# Editing a minibinder against a Pseudomonas DUF6957 protein

The target is a DUF6957 domain-containing protein from Pseudomonas. Its site combines a largely hydrophobic helical surface with neighbouring strands, loops and both ends of the chain.

Target sequence: MVNELLEHVFYGPGHMLPGSGLDDELLLAAAREEFNGQQYRVVREWLILDVMVSEDFERLVSARGLQPAILFSQRVIFDSTGIKQGGVLLSGFMRHFEDCFFKAEEMVYVLGGRGARKHISMPALKELSKACKAVRQLPI

The starting design is a helical minibinder of 68 residues: DELIMLLLFFQLLRIHGGQREAAREVLRRNPALRDFIRRDGRRDFDRERDRFGDEDMEEFFEDIEREL

Here is the predicted structure of the unmutated complex.
């Protein structure tokens, strides 16, 4: 049984958001055309997680031009770095989100298909992060 | 521990859904995942039915359950 901290992330309702409706081949081609020469990933099965943080923490993040939101995905279909990430990932904090482009601190994430936007507590995010690292290290 | 198993279970479905031999190999190598699925798999699958709920995935999951 998943613990109570993450029940909402996996099973709770969220605010539905559209992503790109293109199939994988067309999505990959469009992403390459748009972001050639930049670092980007193309993902499906995604959530935008607004991290519930203190006002002081929010100010620190905002001072860097970022917002305390992250991307969680369970299906990476392309990574411009060539590094295999497994099927799960967490991004850095959001710089900007528009259309199907989640621009994180480290790179751009192109969002395929529907996803959702939800809230997450900092303790829950810490647990999710540990689990994602562990899963990426296991062959599957 | 349970979170890791839940994520692995969902990865199994996403990566190996419909690929029975590949899924069998993953489960053979991962006894903890087998135990998790035996205990909680039907519940977690049903709660993600909107995402995994086509007839092919239901049949795939039933095949997994029979081998547990």
């Amino acid at each position: 049984m998943v613990n109570e901290l993450l029940e909402h992330v996996f099973y709770g309702p969220g605010h539905m958001l559209p992503g790109s409706g293109l199939d994988d081949e067309l999505l990959l081609a469009a992403a390459r055309e748009e972001f050639n020469g930049q670092q980007y990933r193309v993902v499906r099965e995604w959530l935008i997680l607004d991290v519930m943080v203190s006002e002081d923490f929010e100010r620190l993040v905002s001072a860097r031009g970022l917002q305390p939101a992250i991307l969680f995905s369970q299906r990476v279909i392309f990574d411009s770095t060539g590094i295999k990430q497994g099927g799960v990932l967490l991004s850095g904090f959001m710089r900007h989100f528009e259309d199907c482009f989640f621009k994180a601190e480290e790179m751009v994430y192109v969002l395929g298909g529907r996803g959702a936007r939800k809230h997450i507590s900092m303790p829950a995010l810490k647990e999710l992060s540990k689990a994602c690292k562990a899963v990426r290290q296991l062959p599957i | 521990d349970e979170l890791i198993m839940l994520l692995l279970f969902f990865q199994l479905l996403r990566i190996h859904g419909g690929q029975r031999e590949a899924a069998r190999e993953v489960l053979r190598r991962n006894p903890a995942l087998r135990d998790f699925i035996r205990r909680d798999g039907r519940r977690d699958f049903d709660r993600e039915r909107d995402r995994f709920g086509d007839e092919d995935m239901e049949e795939f999951f039933e095949d997994i359950e029979r081998e547990l």

All structures and effects described here come from computation, and none has been measured in the laboratory. Each mutant is made from, and compared with, the best design so far, called the template.

1. Q: Binder Arg47, in helix 3, forms a salt bridge with target Glu7 and lies against target Tyr11. What does R47K do? A: The predicted effect is strongly negative, and the binder can no longer be placed reliably. Lysine keeps the charge, so arginine's reach or flat guanidinium group probably matters.

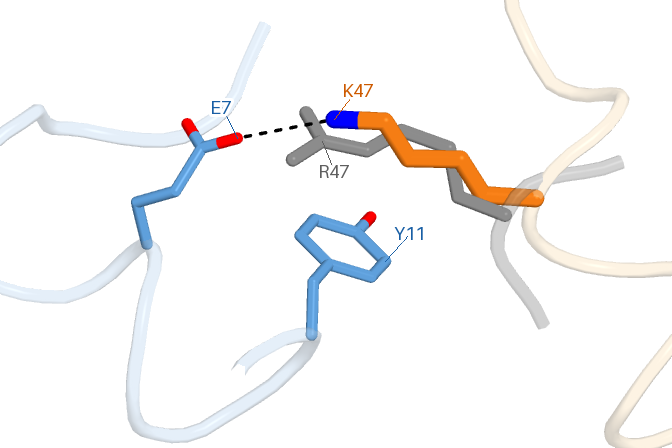
R47K beside target Glu7 and Tyr11, with the old side chain gray, the new one orange and target residues blue. The close-ups each come from a single predicted structure, whose polar contacts are dashed; the description keeps to bonds found in a majority of the models.

2. Q: Binder Phe10, in helix 1, meets the rings of target Phe10 and Tyr11. How does F10K fare? A: It has a large negative predicted effect and no dependable binding position. This aromatic patch likely makes a poor home for a charge.

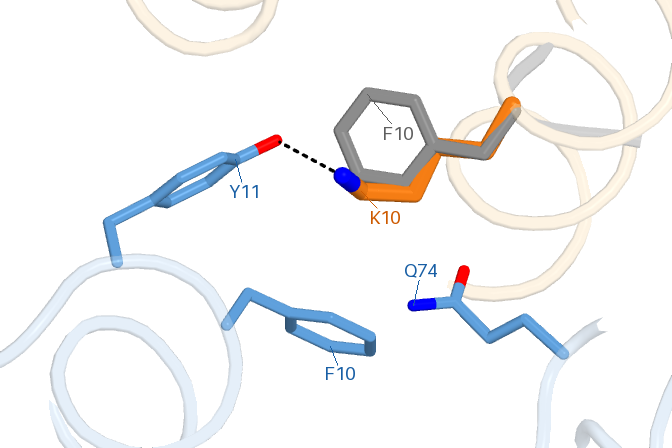
F10K near target Phe10, Tyr11 and Gln74.

3. Q: Binder Leu3, in helix 1, sits among target Leu6, Phe10, Glu127 and Ala131. What follows from L3W? A: The predicted effect is sharply negative, leaving the complex uncertain. Tryptophan may be too bulky for the space leucine fills.

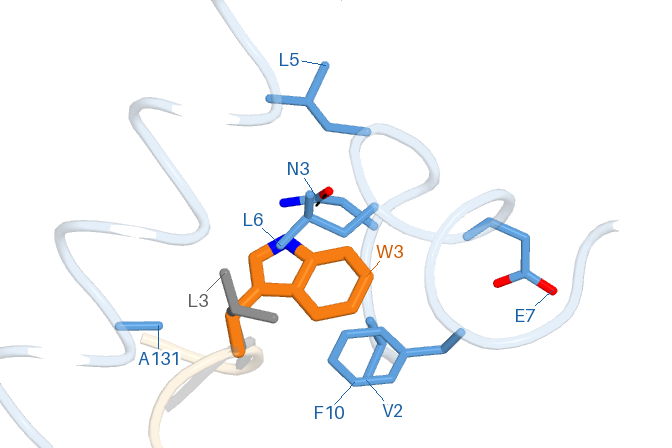
L3W among target residues including Leu6, Phe10 and Ala131.

4. Q: Binder Asp44, in helix 3, hydrogen-bonds to target Tyr11. What about D44F? A: The predicted effect is negative. The ring rests on Tyr11 and binder Glu48 takes up the hydrogen bond, but binder Leu3, Leu6 and Leu7 lose target Phe10. The added bulk seems to disturb neighbouring packing.

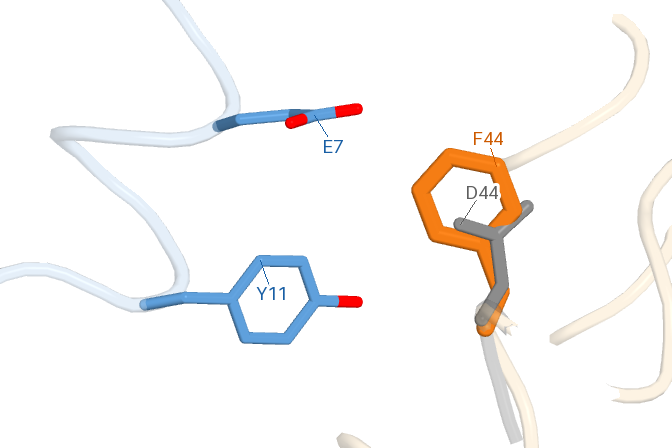
D44F beside target Glu7 and Tyr11.

5. Q: Binder Arg14, in helix 1, makes a salt bridge with target Glu45 and a hydrogen bond to target Gln74. What does R14L bring? A: The predicted effect is positive, and this mutant becomes the template. Leucine still touches both residues. Binder Arg51 now hydrogen-bonds to Gln74, and binder Asn30 to the backbone of target Pro139, while binder His16 loses its packing against target Ile140. Arg51, already paired with Glu45, may have made Arg14's polar group dispensable.

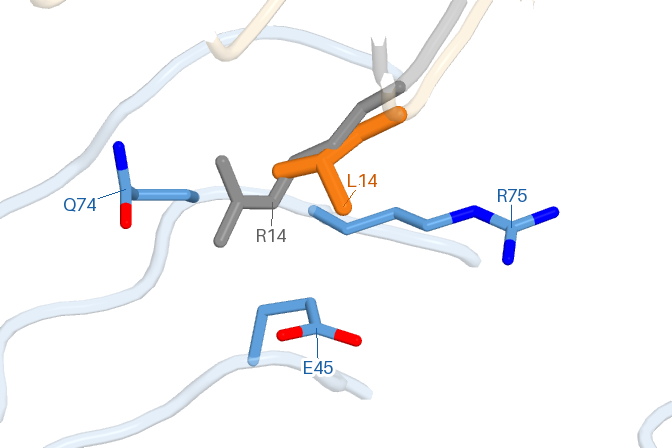
R14L near target Glu45, Gln74 and Arg75.

6. Q: Binder Glu2, early in helix 1, leans on target Met1 and hydrogen-bonds to its backbone. How does E2W compare? A: The predicted effect is strongly negative, with no convincing placement. A large indole probably cannot reproduce glutamate's polar hold on the chain end.

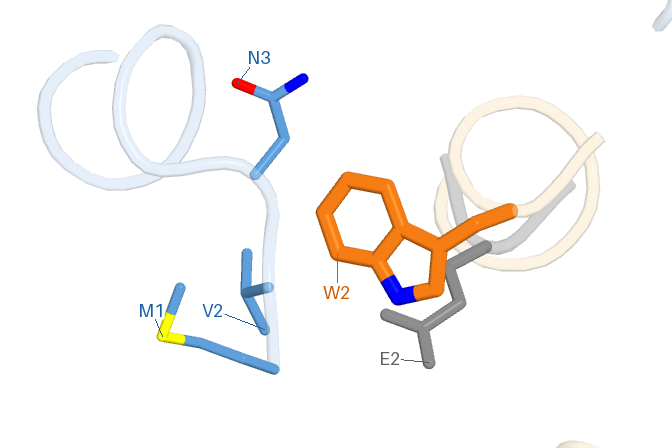
E2W beside target Met1, Val2 and Asn3.

7. Q: Binder Leu7, in helix 1, contacts target Phe10, Ala131 and Val135. What happens with L7R? A: A large negative effect is predicted, and the binding mode is unresolved. Burying a charge among these nonpolar side chains is likely costly.

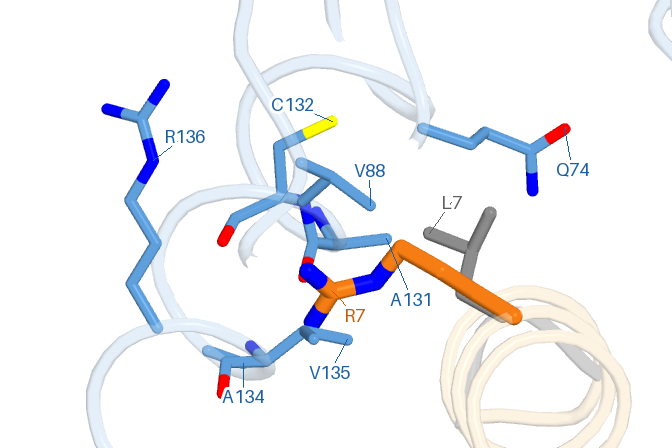
L7R overlaid on the template's pose, near target Ala131, Cys132 and Val135.

8. Q: Binder Leu3 still touches target Leu6, Phe10, Glu127 and Ala131. What does L3M do? A: The predicted effect is strongly negative. Methionine retains only target Leu6 and Ala131, and binder Asn30 loses its hydrogen bond. Taken with L3W, this suggests that leucine's branched shape matters beyond its hydrophobicity.

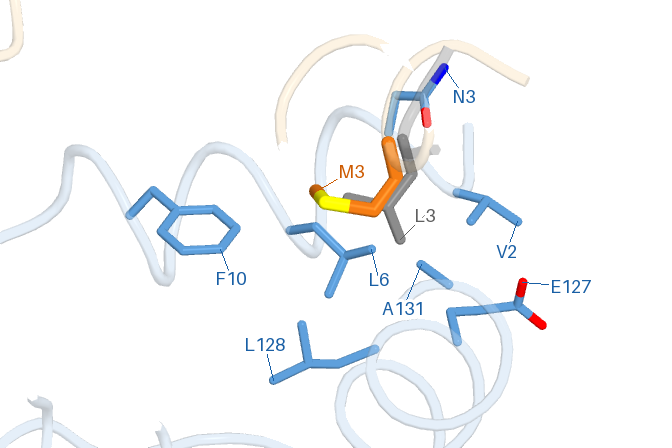
L3M among target residues including Leu6, Phe10, Glu127 and Ala131.

9. Q: Binder Asp40, in helix 3, only grazes target Met1. What comes of D40N? A: The predicted effect is about neutral, so the template stays. Asparagine makes no lasting target contact. Binder His16 regains its packing on target Ile140 while binder Asn30 loses its bond, so that loss need not be costly.

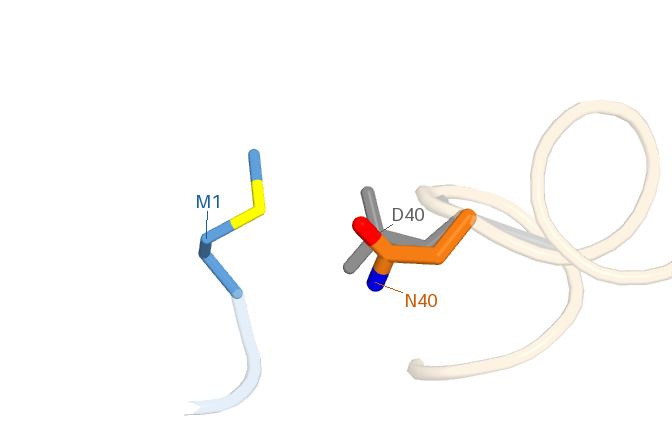
D40N near target Met1.

10. Q: Binder Glu48, in helix 3, rests against target Tyr11. How does E48L turn out? A: The predicted effect is heavily negative. Leucine still touches Tyr11, and only binder Asn30's bond disappears, so the contacts do not explain the size of the drop.

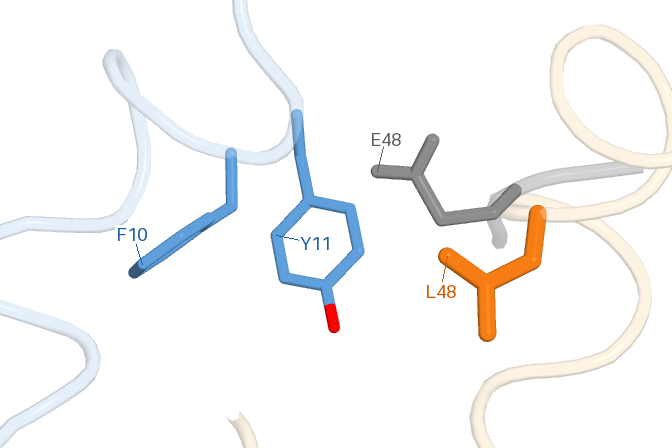
E48L beside target Phe10 and Tyr11.

11. Q: Binder His16, in helix 1, hydrogen-bonds to the backbone of target Ile140. What about H16M? A: Its predicted effect is strongly negative, with no trustworthy arrangement of the chains. Methionine's inability to replace that bond is a plausible cause.

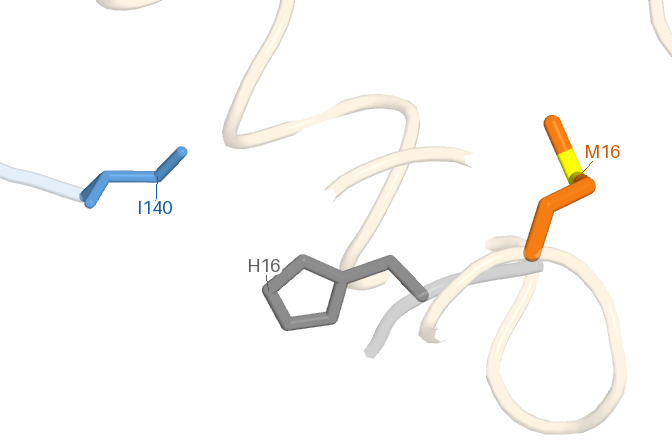
H16M next to target Ile140.

12. Q: Binder Glu48 lies against target Tyr11. What does E48Y change? A: The predicted effect is large and negative. The new ring merely brushes Tyr11. Binder Phe10 gains target Gln74, binder Leu14 trades target Glu45 for Arg75, and binder Asn30 and Asp44 lose their hydrogen bonds. The ring may be pushing the interface out of register.

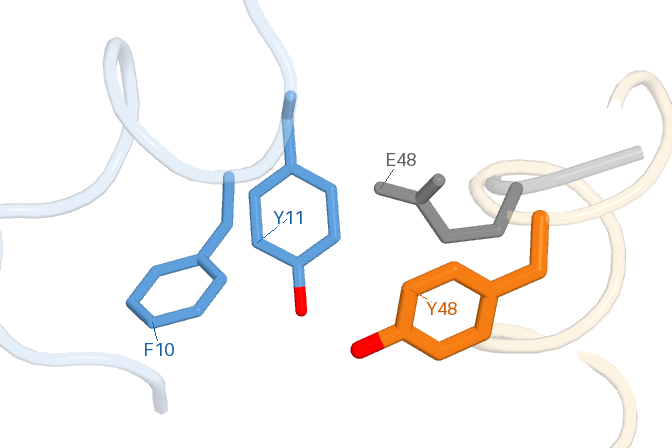
E48Y beside target Phe10 and Tyr11.

13. Q: Binder Leu6, in helix 1, touches target Val2, Phe10 and Tyr11. How does L6I fare? A: The predicted effect is negative. Isoleucine keeps only Val2, although binder Leu8 picks up target Ile140. Branching nearer the backbone probably leaves it short of the aromatic rings.

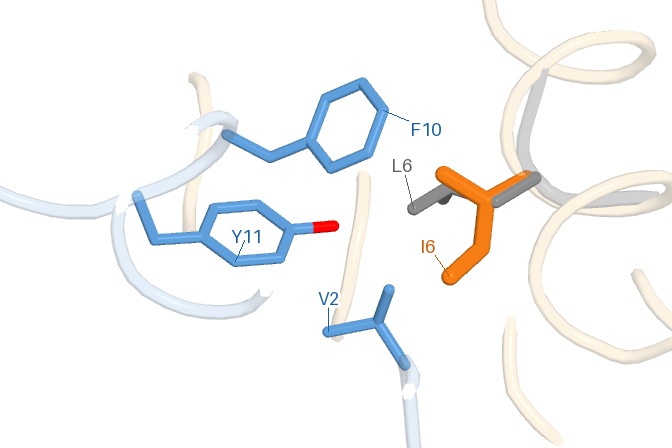
L6I near target Val2, Phe10 and Tyr11.

14. Q: Binder Arg43, in helix 3, lies along target Met1. What results from R43D? A: The predicted effect is steeply negative, and the docking becomes unreliable. Aspartate may be too short to reach Met1, and could repel nearby binder Asp40 and Asp44.

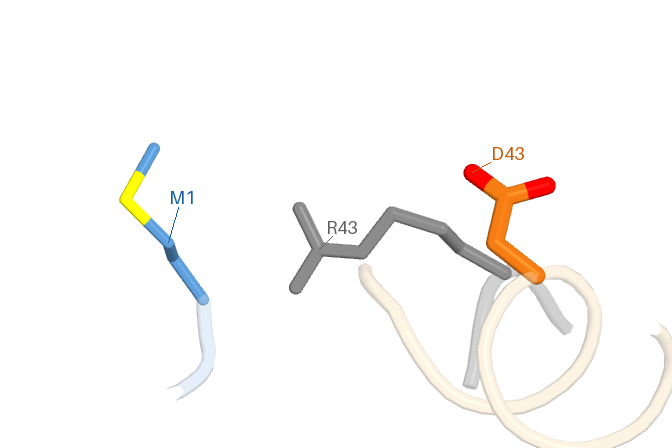
R43D beside target Met1.

15. Q: Binder Ile4, in helix 1, covers target Ala131 and Ala134. What does I4E do? A: A strongly negative effect is predicted, with no settled complex. The alanines' methyl groups likely offer a carboxylate nothing in exchange for the water it sheds.

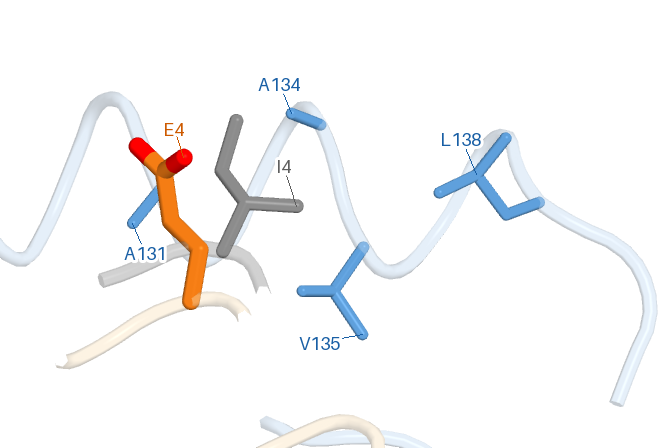
I4E overlaid on the template's pose, near target Ala131, Ala134, Val135 and Leu138.

16. Q: Binder Asp40 makes only glancing contact with target Met1. What about D40A? A: The predicted effect is strongly negative. Alanine has no persistent target partner, binder Leu6 loses target Phe10, and binder Asn30 loses its bond. The hydrogen bond to target Tyr11 passes from binder Asp44 to Glu48. Since asparagine is tolerated, a polar side chain here may support the interface indirectly.

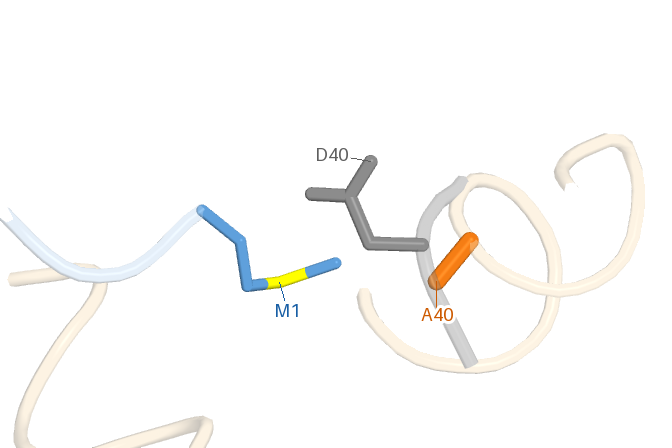
D40A near target Met1.

17. Q: Binder Arg29, in helix 2, skims target Pro139 and Ile140. How does R29A compare? A: The predicted effect is positive, and the edit joins R14L in the template. Alanine settles against Pro139 and binder Ile15 reaches Ile140, although binder Leu8 loses target Val135. Removing a long side chain probably lets the target's tail fit more snugly.

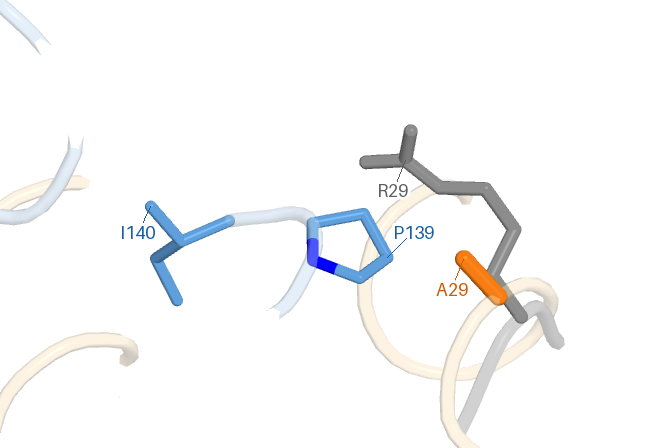
R29A beside target Pro139 and Ile140.

18. Q: In this template, binder Glu48 still contacts target Tyr11. What follows from E48D? A: The predicted effect is sharply negative, and no reliable fit emerges. Aspartate keeps the charge, while leucine is closer in size, yet neither substitutes. Glutamate's length and charge may be needed together.

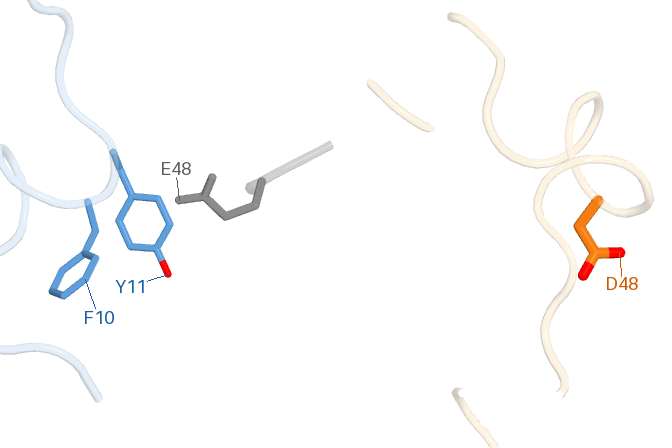
E48D overlaid on the template's pose, beside target Phe10 and Tyr11.

The best design is R14L/R29A, with a confidently modelled interface and a strongly positive predicted effect relative to the start: DELIMLLLFFQLLLIHGGQREAAREVLRANPALRDFIRRDGRRDFDRERDRFGDEDMEEFFEDIEREL

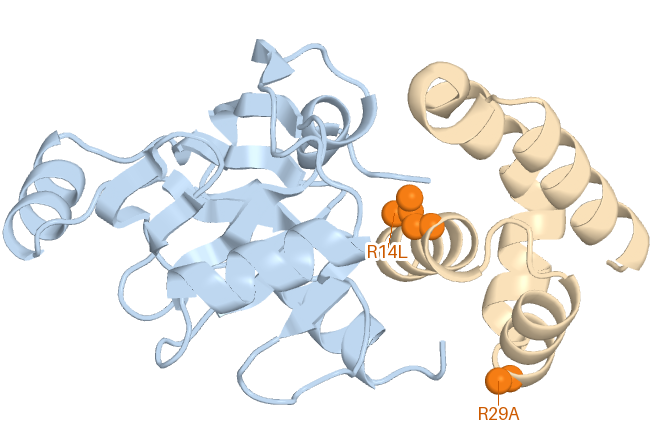
The final complex, with the target pale blue, the binder pale orange and the side chains changed by R14L/R29A as orange spheres.

The predictions favor a closely fitted hydrophobic face on helix 1. Binder Leu3, Ile4, Leu6, Leu7 and Phe10 cover the surface around target Phe10, Tyr11 and Ala131. Charges at binder positions 4, 7 and 10 are disfavored, as are even conservative edits such as L3M and L6I.

Around this core, they favor keeping specific polar side chains: binder Glu2 and Arg43 by target Met1, binder Arg47 at target Glu7, and binder Asp44 and Glu48 near target Tyr11. Binder position 40 accepts aspartate or asparagine, and position 16 prefers histidine to methionine, although His16 is not among the final contacts. Binder Gln11 and Arg51 hydrogen-bond to target Gln74 but remain untested.

Where the binder meets target Glu45 and Gln74, and beside target Pro139, the predictions favor smaller nonpolar side chains over arginine: leucine at position 14 and alanine at position 29. They disfavor adding aromatic bulk at binder positions 2, 3, 44 and 48, or shortening the charged side chains at 47 and 48.